# Designing an antibody Fv against a DUF6876 domain-containing protein

The binder covers a patch of a DUF6876 domain-containing protein made of several strands, nearby loops and a short helical turn at the end of the chain. All structures and outcomes here are computed, not measured, and real binding may differ.

Target: MTLSKSDLSQFYGTTAYHPWSILFRNMFLTDGAKHVAEEGNAYWLMDAIASHQPDCLKHQMLREIQFWKLERKGNGAVLTCKKDSGHKPTVRQEIEFTDFPLDEIALYVAPIDDRRYVIMLPTEN

Starting Fv: VH: EVQLVESGGGLVQPGGSLRLSCAASGFTIRLFFIHWVRQAPGKGLEWVASILLEVSVASYADSVKGRFTISADTSKNTAYLQMNSLRAEDTAVYYCARQQLRHLRYWGQGTLVTVSS VL: DIQMTQSPSSLSASVGDRVTITCRASQSEVISVAWYQQKPGKAPKLLIYSNDILQSGVPSRFSGSRSGTDFTLTISSLQPEDFATYYCQQYFFIPFTFGQGTKVEIK

Predicted starting complex, target first:
Amino acid sequence: MTLSKSDLSQFYGTTAYHPWSILFRNMFLTDGAKHVAEEGNAYWLMDAIASHQPDCLKHQMLREIQFWKLERKGNGAVLTCKKDSGHKPTVRQEIEFTDFPLDEIALYVAPIDDRRYVIMLPTEN
Amino acid sequence: EVQLVESGGGLVQPGGSLRLSCAASGFTIRLFFIHWVRQAPGKGLEWVASILLEVSVASYADSVKGRFTISADTSKNTAYLQMNSLRAEDTAVYYCARQQLRHLRYWGQGTLVTVSS
Amino acid sequence: DIQMTQSPSSLSASVGDRVTITCRASQSEVISVAWYQQKPGKAPKLLIYSNDILQSGVPSRFSGSRSGTDFTLTISSLQPEDFATYYCQQYFFIPFTFGQGTKVEIK
Repeated sequence: MTLSKSDLSQFYGTTAYHPWSILFRNMFLTDGAKHVAEEGNAYWLMDAIASHQPDCLKHQMLREIQFWKLERKGNGAVLTCKKDSGHKPTVRQEIEFTDFPLDEIALYVAPIDDRRYVIMLPTEN
Repeated sequence: EVQLVESGGGLVQPGGSLRLSCAASGFTIRLFFIHWVRQAPGKGLEWVASILLEVSVASYADSVKGRFTISADTSKNTAYLQMNSLRAEDTAVYYCARQQLRHLRYWGQGTLVTVSS
Repeated sequence: DIQMTQSPSSLSASVGDRVTITCRASQSEVISVAWYQQKPGKAPKLLIYSNDILQSGVPSRFSGSRSGTDFTLTISSLQPEDFATYYCQQYFFIPFTFGQGTKVEIK
């Protein structure tokens, strides 16, 4: 299992919107996000992003697009969601321990339609 | 309200240069793919270039590679298209557009570039 | 590069007519398209994305569908404001490519 930054640069489109969890039936992954989940052993990250959606979707800007980032800090990481680059995070979650293989990753969330949302790499937006 | 405004078009001789600007408001330009799409008079739409500054990715149509450079300045919330070695076939209205889920949801009103002697 | 072949290139129709425009992708990996409307002197306006999802504010008389590599835009009852040029676009592969356009004119 080997996730690298160069692997991510190959994802510009998606072949499908992939379900991954019976708990989050309205949430999907692009090809690139699925690659991250599988090769980075990071379905927990997708679960974390999905679990915050009830709070995120209270905000009009986050119903249109969400800017997620996971950043390694010591043995753990910090997961944030912002409305825009100039805003304070609407979500900030400290993760005590992770073996996520990259120092950081950006993921976006956007509506596919009025009911369904997708987690994707920035290049797949 | 998301808005894109192009500027910098004009009349230029073949071999000349122009720089187009696409000023964005209502969103942070760094976070989205910004595209230039052109339309020659009476013709269809042709994709020219795109940039996503957040991950430092830029792409170009073959017809403009080596001559055009797309860039963006987060501090001015503006994208640019530097056009060098201009040719008559580059004559077009140039639109900038913002991508979301691979489609171009927001468009500017365009700026005309005329390349003639 | 992916070619998007639109047909017809133009059509004449009356208010109230059902209009169908077809766009064919040159490769089967193209599984979704967007449709744009453009009026003279104006920028294109997004109508439909992901084949069949209407952009906010687009009237329900517009619809889209896919069958294999054929993508269809339908206007169920043409209105005076619908006389325009329509473009399909693939956005799965760089470079993005558009169909050559279909001009819908008043009869």

H: and L: mark the binder's heavy and light chains, each numbered sequentially; unprefixed residues belong to the target. Each design is built on and compared with the parent, the best design so far.

## Design 1: H:V55W/H:L101M

How does H:V55W/H:L101M alter the way the binder recognises the target?

Prediction: Recognition worsens greatly. In the parent, H:Val55 rests against Thr123, while H:Leu101 in CDR-H3 contacts Ala110 and Met120 and hydrogen-bonds to Asn125 through its backbone. The variant has no reliable placement on the target, so the role of the bulkier tryptophan or more flexible methionine is unclear.

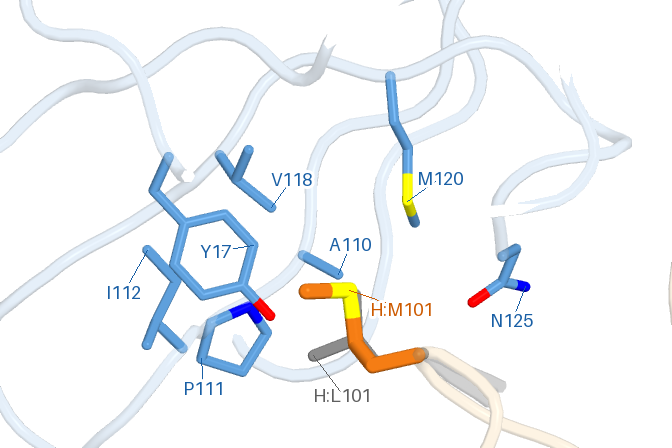
H:L101M near Ala110, Met120 and Asn125, with the old side chain gray, the new one orange and target residues blue. Throughout, dashed lines are the polar contacts of just the one model drawn; a bond that most other predictions lack is treated as absent in the text.

## Design 2: H:L31N/H:Q100R

Is binding increased, decreased or unchanged by H:L31N/H:Q100R?

Prediction: Increased. In CDR-H1, H:Asn31 keeps leucine's packing against Phe67 and backbone bond to Tyr108, and adds a hydrogen bond to Ser85. H:Arg100 trades glutamine's bond to the Glu64 backbone for one to the backbone of Pro111, which it also lies against. Either edit could be responsible, and both enter the parent.

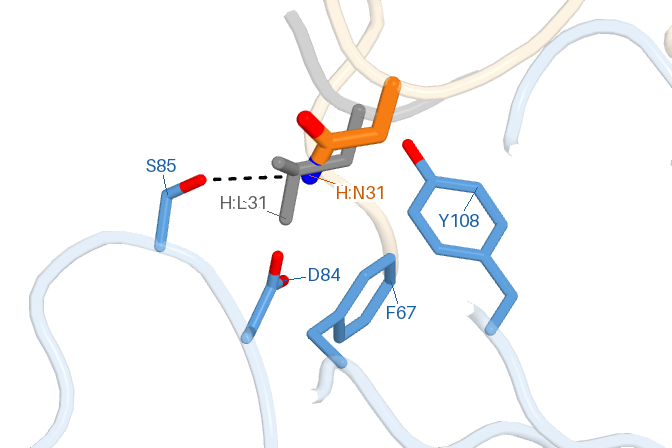
H:L31N with Phe67, Asp84, Ser85 and Tyr108.

## Design 3: L:I53V

Does the L:I53V variant lose affinity for the target?

Prediction: Yes, affinity is lost. In CDR-L2, L:Ile53 grazes Ile112, Asp113 and Arg116; the shorter valine makes no lasting contact. L:Tyr49 also loses its hydrogen bond to the Ile112 backbone, suggesting that isoleucine steadies this edge. A new salt bridge between H:Glu54 and Lys69 does not compensate.

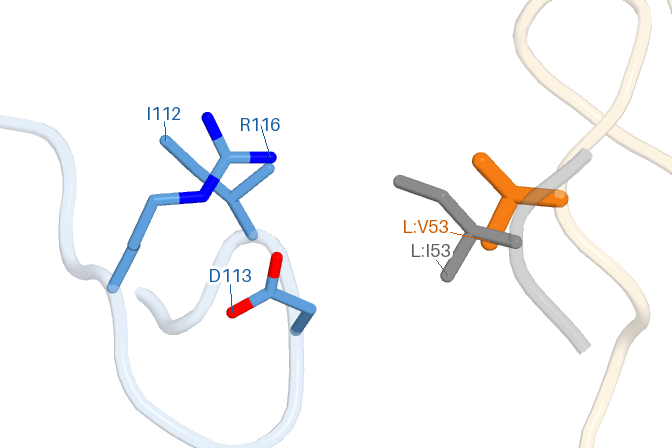
L:I53V with Ile112, Asp113 and Arg116.

## Design 4: H:F32Q/H:F33W

How does H:F32Q/H:F33W affect recognition?

Prediction: Recognition worsens sharply. These CDR-H1 rings bridge two patches in the parent: H:Phe32 meets Ile65 and Phe67, and H:Phe33 meets Tyr12 and Thr123. The variant's binding mode is uncertain. Polar glutamine may suit the hydrophobic patch poorly, or tryptophan may be too large.

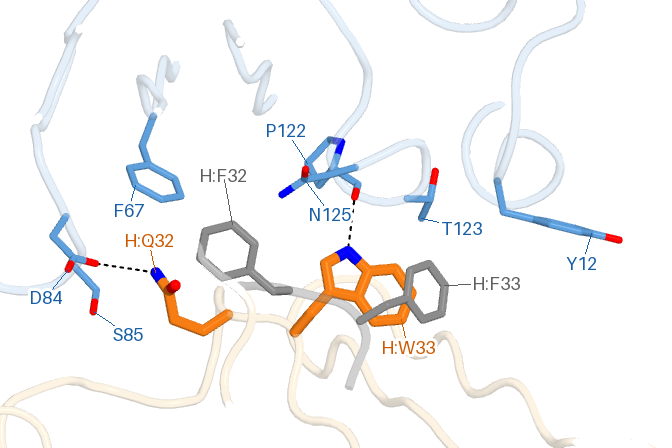
H:F32Q/H:F33W with Tyr12, Phe67 and Thr123.

## Design 5: H:N31D/H:F33Y

Does binding rise, fall or hold with H:N31D/H:F33Y?

Prediction: It falls steeply. H:Asp31 retains asparagine's contacts and adds a bond to the Ser85 backbone, but puts a negative charge near Asp84. H:Tyr33 keeps Thr123 and loses Tyr12, as H:Arg102 also lets go of Tyr12. Charge repulsion and disruption around Tyr12 are both plausible causes.

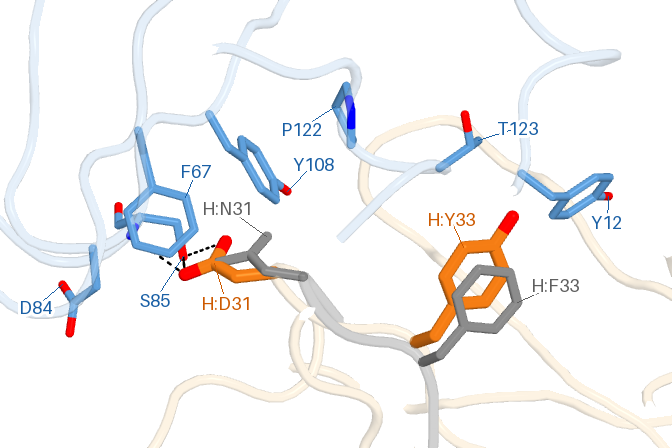
H:N31D/H:F33Y with Tyr12, Asp84, Ser85 and Thr123.

## Design 6: L:S32N

Does the L:S32N variant lose affinity?

Prediction: No, it gains affinity. L:Ser32 in CDR-L1 has no persistent target contact, whereas asparagine just reaches Thr14. A longer polar side chain probably suits this threonine-bearing loop, though so light a contact explains little. The edit joins the parent.

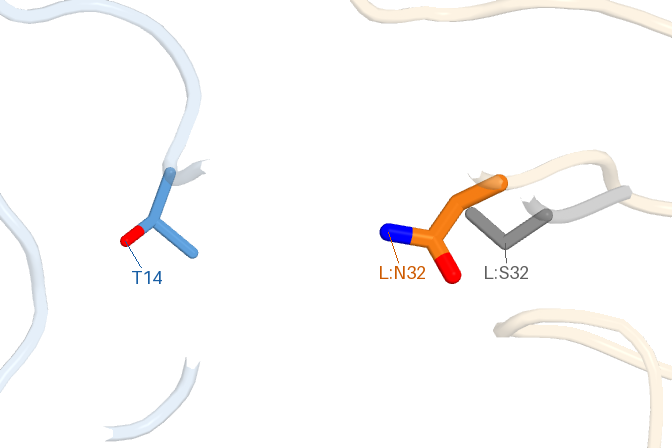
L:S32N with Thr14.

## Design 7: H:R100K/H:R102Q/L:Y49F

How does H:R100K/H:R102Q/L:Y49F change recognition?

Prediction: Recognition worsens. H:Lys100 loses arginine's bond to the Pro111 backbone and only brushes Asn125. H:Gln102 gives up Tyr12, although it bonds to the backbones of Thr14 and Glu124. At framework position L:49, phenylalanine lacks the hydroxyl that bonded to the Ile112 backbone. The new bonds apparently cannot offset these losses.

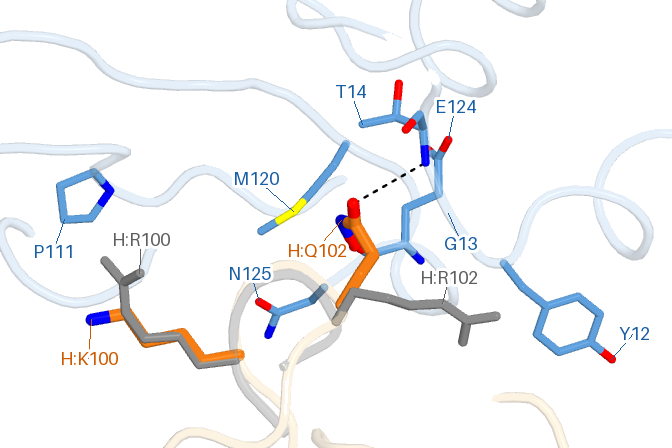
H:R100K/H:R102Q with Tyr12, Thr14, Pro111, Glu124 and Asn125.

## Design 8: H:F33A/L:N32K/L:S50A

Is binding increased, decreased or unchanged by H:F33A/L:N32K/L:S50A?

Prediction: Greatly decreased. H:Ala33 cannot replace the ring's packing against Tyr12 and Thr123, and H:Val57 also leaves Tyr12. L:Lys32 skims Thr15 and Tyr17 as well as Thr14, while L:Ala50 loses serine's faint contact with Tyr17. The missing ring is a likely cause, but is not tested alone.

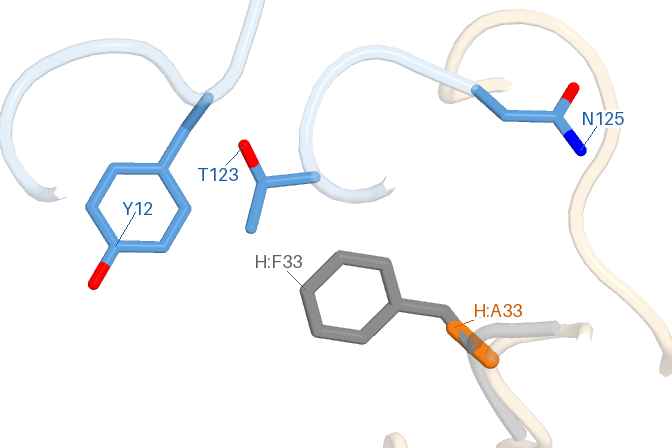
H:F33A with Tyr12, Thr123 and Asn125.

## Design 9: H:F32L

Does H:F32L cost the binder affinity?

Prediction: Yes, much affinity is lost. H:Leu32 still meets Phe67 but no longer Ile65, and neighbouring H:Phe33 loses Tyr12. H:Arg102 gains packing against Asn125 without making up the difference. This single edit suggests that hydrophobicity is insufficient: the site seems to need phenylalanine's broad, flat ring.

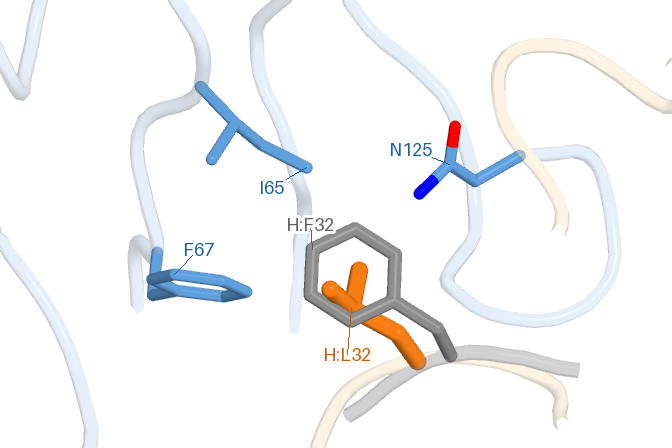
H:F32L with Ile65, Phe67 and Asn125.

## Design 10: H:I29V/H:N31P

What does H:I29V/H:N31P do to recognition?

Prediction: Recognition becomes much worse. Neither residue at H:29 steadily touches the target. H:Pro31 sits against Phe67 and Tyr108 and keeps the backbone bond, but cannot form the hydrogen bonds that the parent's asparagine now makes to Asp84 and Ser85. That loss may matter, as may a change in loop shape from either edit.

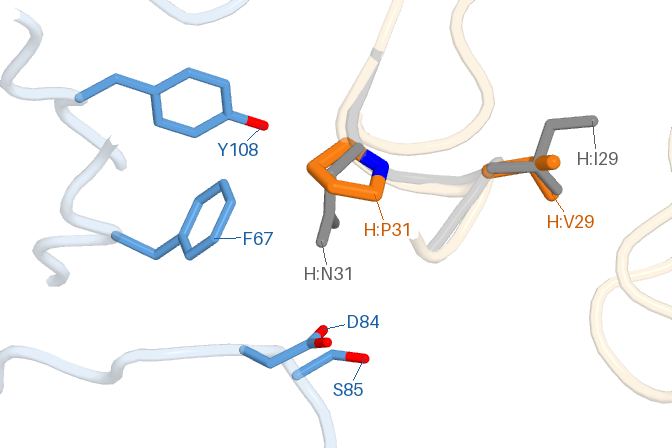
H:I29V/H:N31P with Phe67, Asp84, Ser85 and Tyr108.

## Design 11: H:F32H/L:S50R

Does binding rise, fall or hold with H:F32H/L:S50R?

Prediction: It falls sharply. Histidine offers a smaller, more polar ring where H:Phe32 covers Ile65 and Phe67. Arginine adds bulk and charge where L:Ser50 grazes Tyr17. Either could interfere, but no dependable complex emerges to show how.

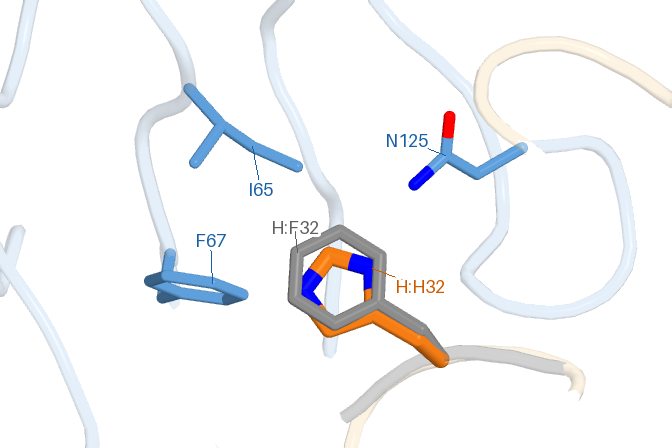
H:F32H laid onto the parent's pose, with Ile65, Phe67 and Asn125.

## Design 12: H:N31F/L:I53L

Does the H:N31F/L:I53L variant lose affinity?

Prediction: Yes, affinity is lost. H:Phe31 contacts Phe67 and Ser85 and retains the backbone bond to Tyr108, but forfeits the hydrogen bonds to Asp84 and Ser85. L:Leu53 keeps isoleucine's light contacts. The loss of polar bonds at H:31 therefore seems the likelier cause.

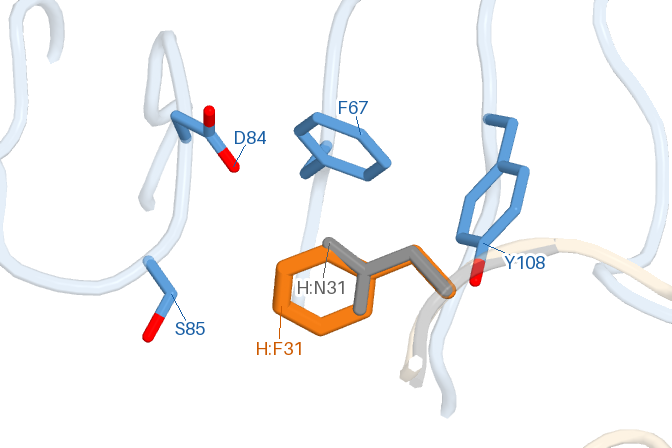
H:N31F with Phe67, Asp84, Ser85 and Tyr108.

## Design 13: H:H103S/L:F93G/L:P95T

How does H:H103S/L:F93G/L:P95T alter recognition?

Prediction: Recognition improves. None of the replaced residues steadily touches the target, and of the new ones only L:Gly93 does, lightly, at Tyr12. Nearby, L:Ile94 settles against Tyr12 and L:Asn32 bonds to the Thr14 backbone. Meanwhile H:Val57 leaves Tyr12, H:Arg102 loses its bond to that residue's backbone, and L:Phe92 leaves Thr15.

Adding glycine and removing proline may let CDR-L3 fit better, though no edit can be credited individually. All three enter the parent.

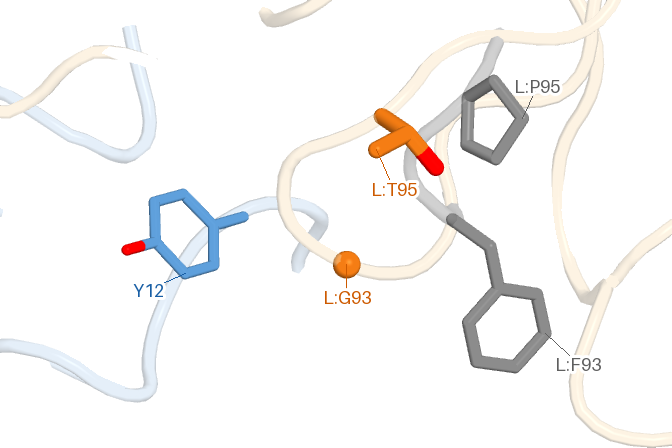
L:F93G/L:P95T with Tyr12.

## Design 14: H:R102D/L:Y49E

Is binding increased, decreased or unchanged by H:R102D/L:Y49E?

Prediction: Greatly decreased. In the parent, H:Arg102 lies against Tyr12, Gly13 and Glu124, and L:Tyr49 bonds to the Ile112 backbone. The edits would put negative charges near Glu124 and Asp113. Repulsion is plausible, but the variant's position is too uncertain to tell.

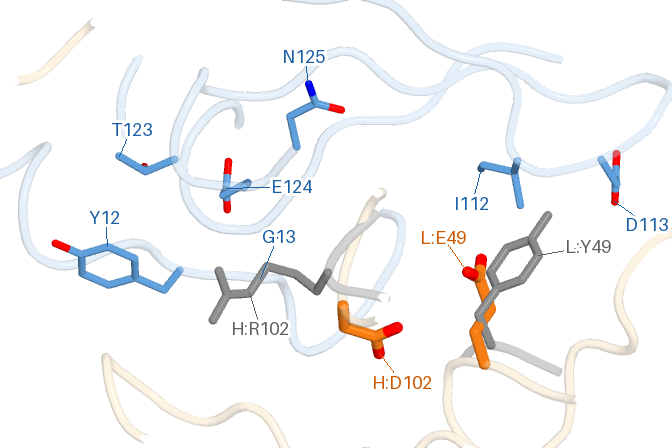
H:R102D/L:Y49E with Tyr12, Ile112, Asp113 and Glu124.

## Design 15: H:V55N/L:G93L

Does H:V55N/L:G93L cost the binder affinity?

Prediction: Yes, the loss is large. In CDR-H2, H:Asn55 meets Thr123 more fully than valine does, yet H:Leu52 and H:Glu54 leave Pro122. L:Leu93 loses glycine's touch on Tyr12, and H:Asn31 loses its bond to Asp84. These scattered losses suggest a shifted fit, which either edit could cause.

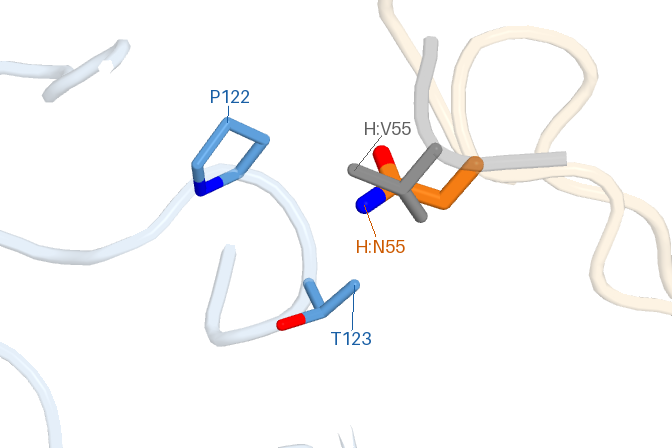
H:V55N with Pro122 and Thr123.

## The final design

Design 13 is the best overall, carrying H:L31N/H:Q100R/H:H103S/L:S32N/L:F93G/L:P95T. It is predicted to bind far better than the starting Fv, with a confidently modelled interface.

Final Fv: VH: EVQLVESGGGLVQPGGSLRLSCAASGFTIRNFFIHWVRQAPGKGLEWVASILLEVSVASYADSVKGRFTISADTSKNTAYLQMNSLRAEDTAVYYCARQRLRSLRYWGQGTLVTVSS VL: DIQMTQSPSSLSASVGDRVTITCRASQSEVINVAWYQQKPGKAPKLLIYSNDILQSGVPSRFSGSRSGTDFTLTISSLQPEDFATYYCQQYFGITFTFGQGTKVEIK

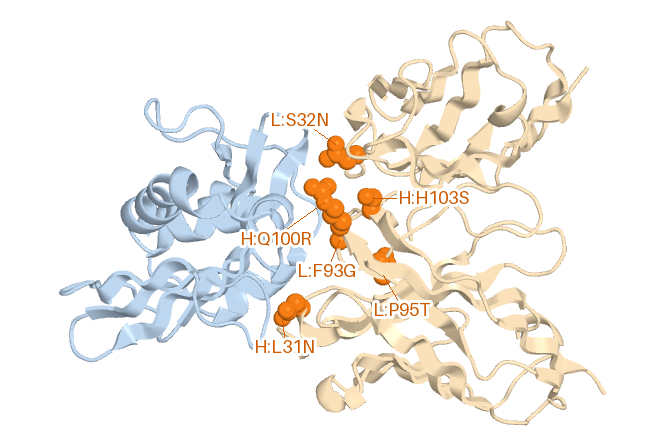
The final complex, with the target pale blue, the binder pale orange and side chains that differ from the start as orange spheres.

## What this target wants from a binder

The predictions favor phenylalanine at H:32 over Ile65 and Phe67, and at H:33 between Tyr12 and Thr123, with the clearest evidence for H:32. Beside them, H:31 appears best as a small, neutral amide bonding to Asp84 and Ser85, a loop that H:Thr28 also holds.

In CDR-H3, the favored arrangement has H:Arg100 bonding to the Pro111 backbone, H:Leu101 against Met120, and H:Arg102 across Tyr12 and Glu124. H:Gln99 and the loop's backbone hold the terminal Asn125, while H:Leu52 covers Pro122 and Thr123.

On the light chain, the predictions favor L:Asn32 reaching Thr14, L:Tyr49 bonding to the Ile112 backbone, and L:Ile53 over the shorter valine. A glycine-containing CDR-L3 that brings L:Ile94 against Tyr12 also fares well.

They argue against replacing either CDR-H1 ring, adding negative charge near Asp84, Asp113 or Glu124, and giving up hydrogen bonds at H:31 for packing. Most of these cautions rest on combined edits, so individual causes remain inferences.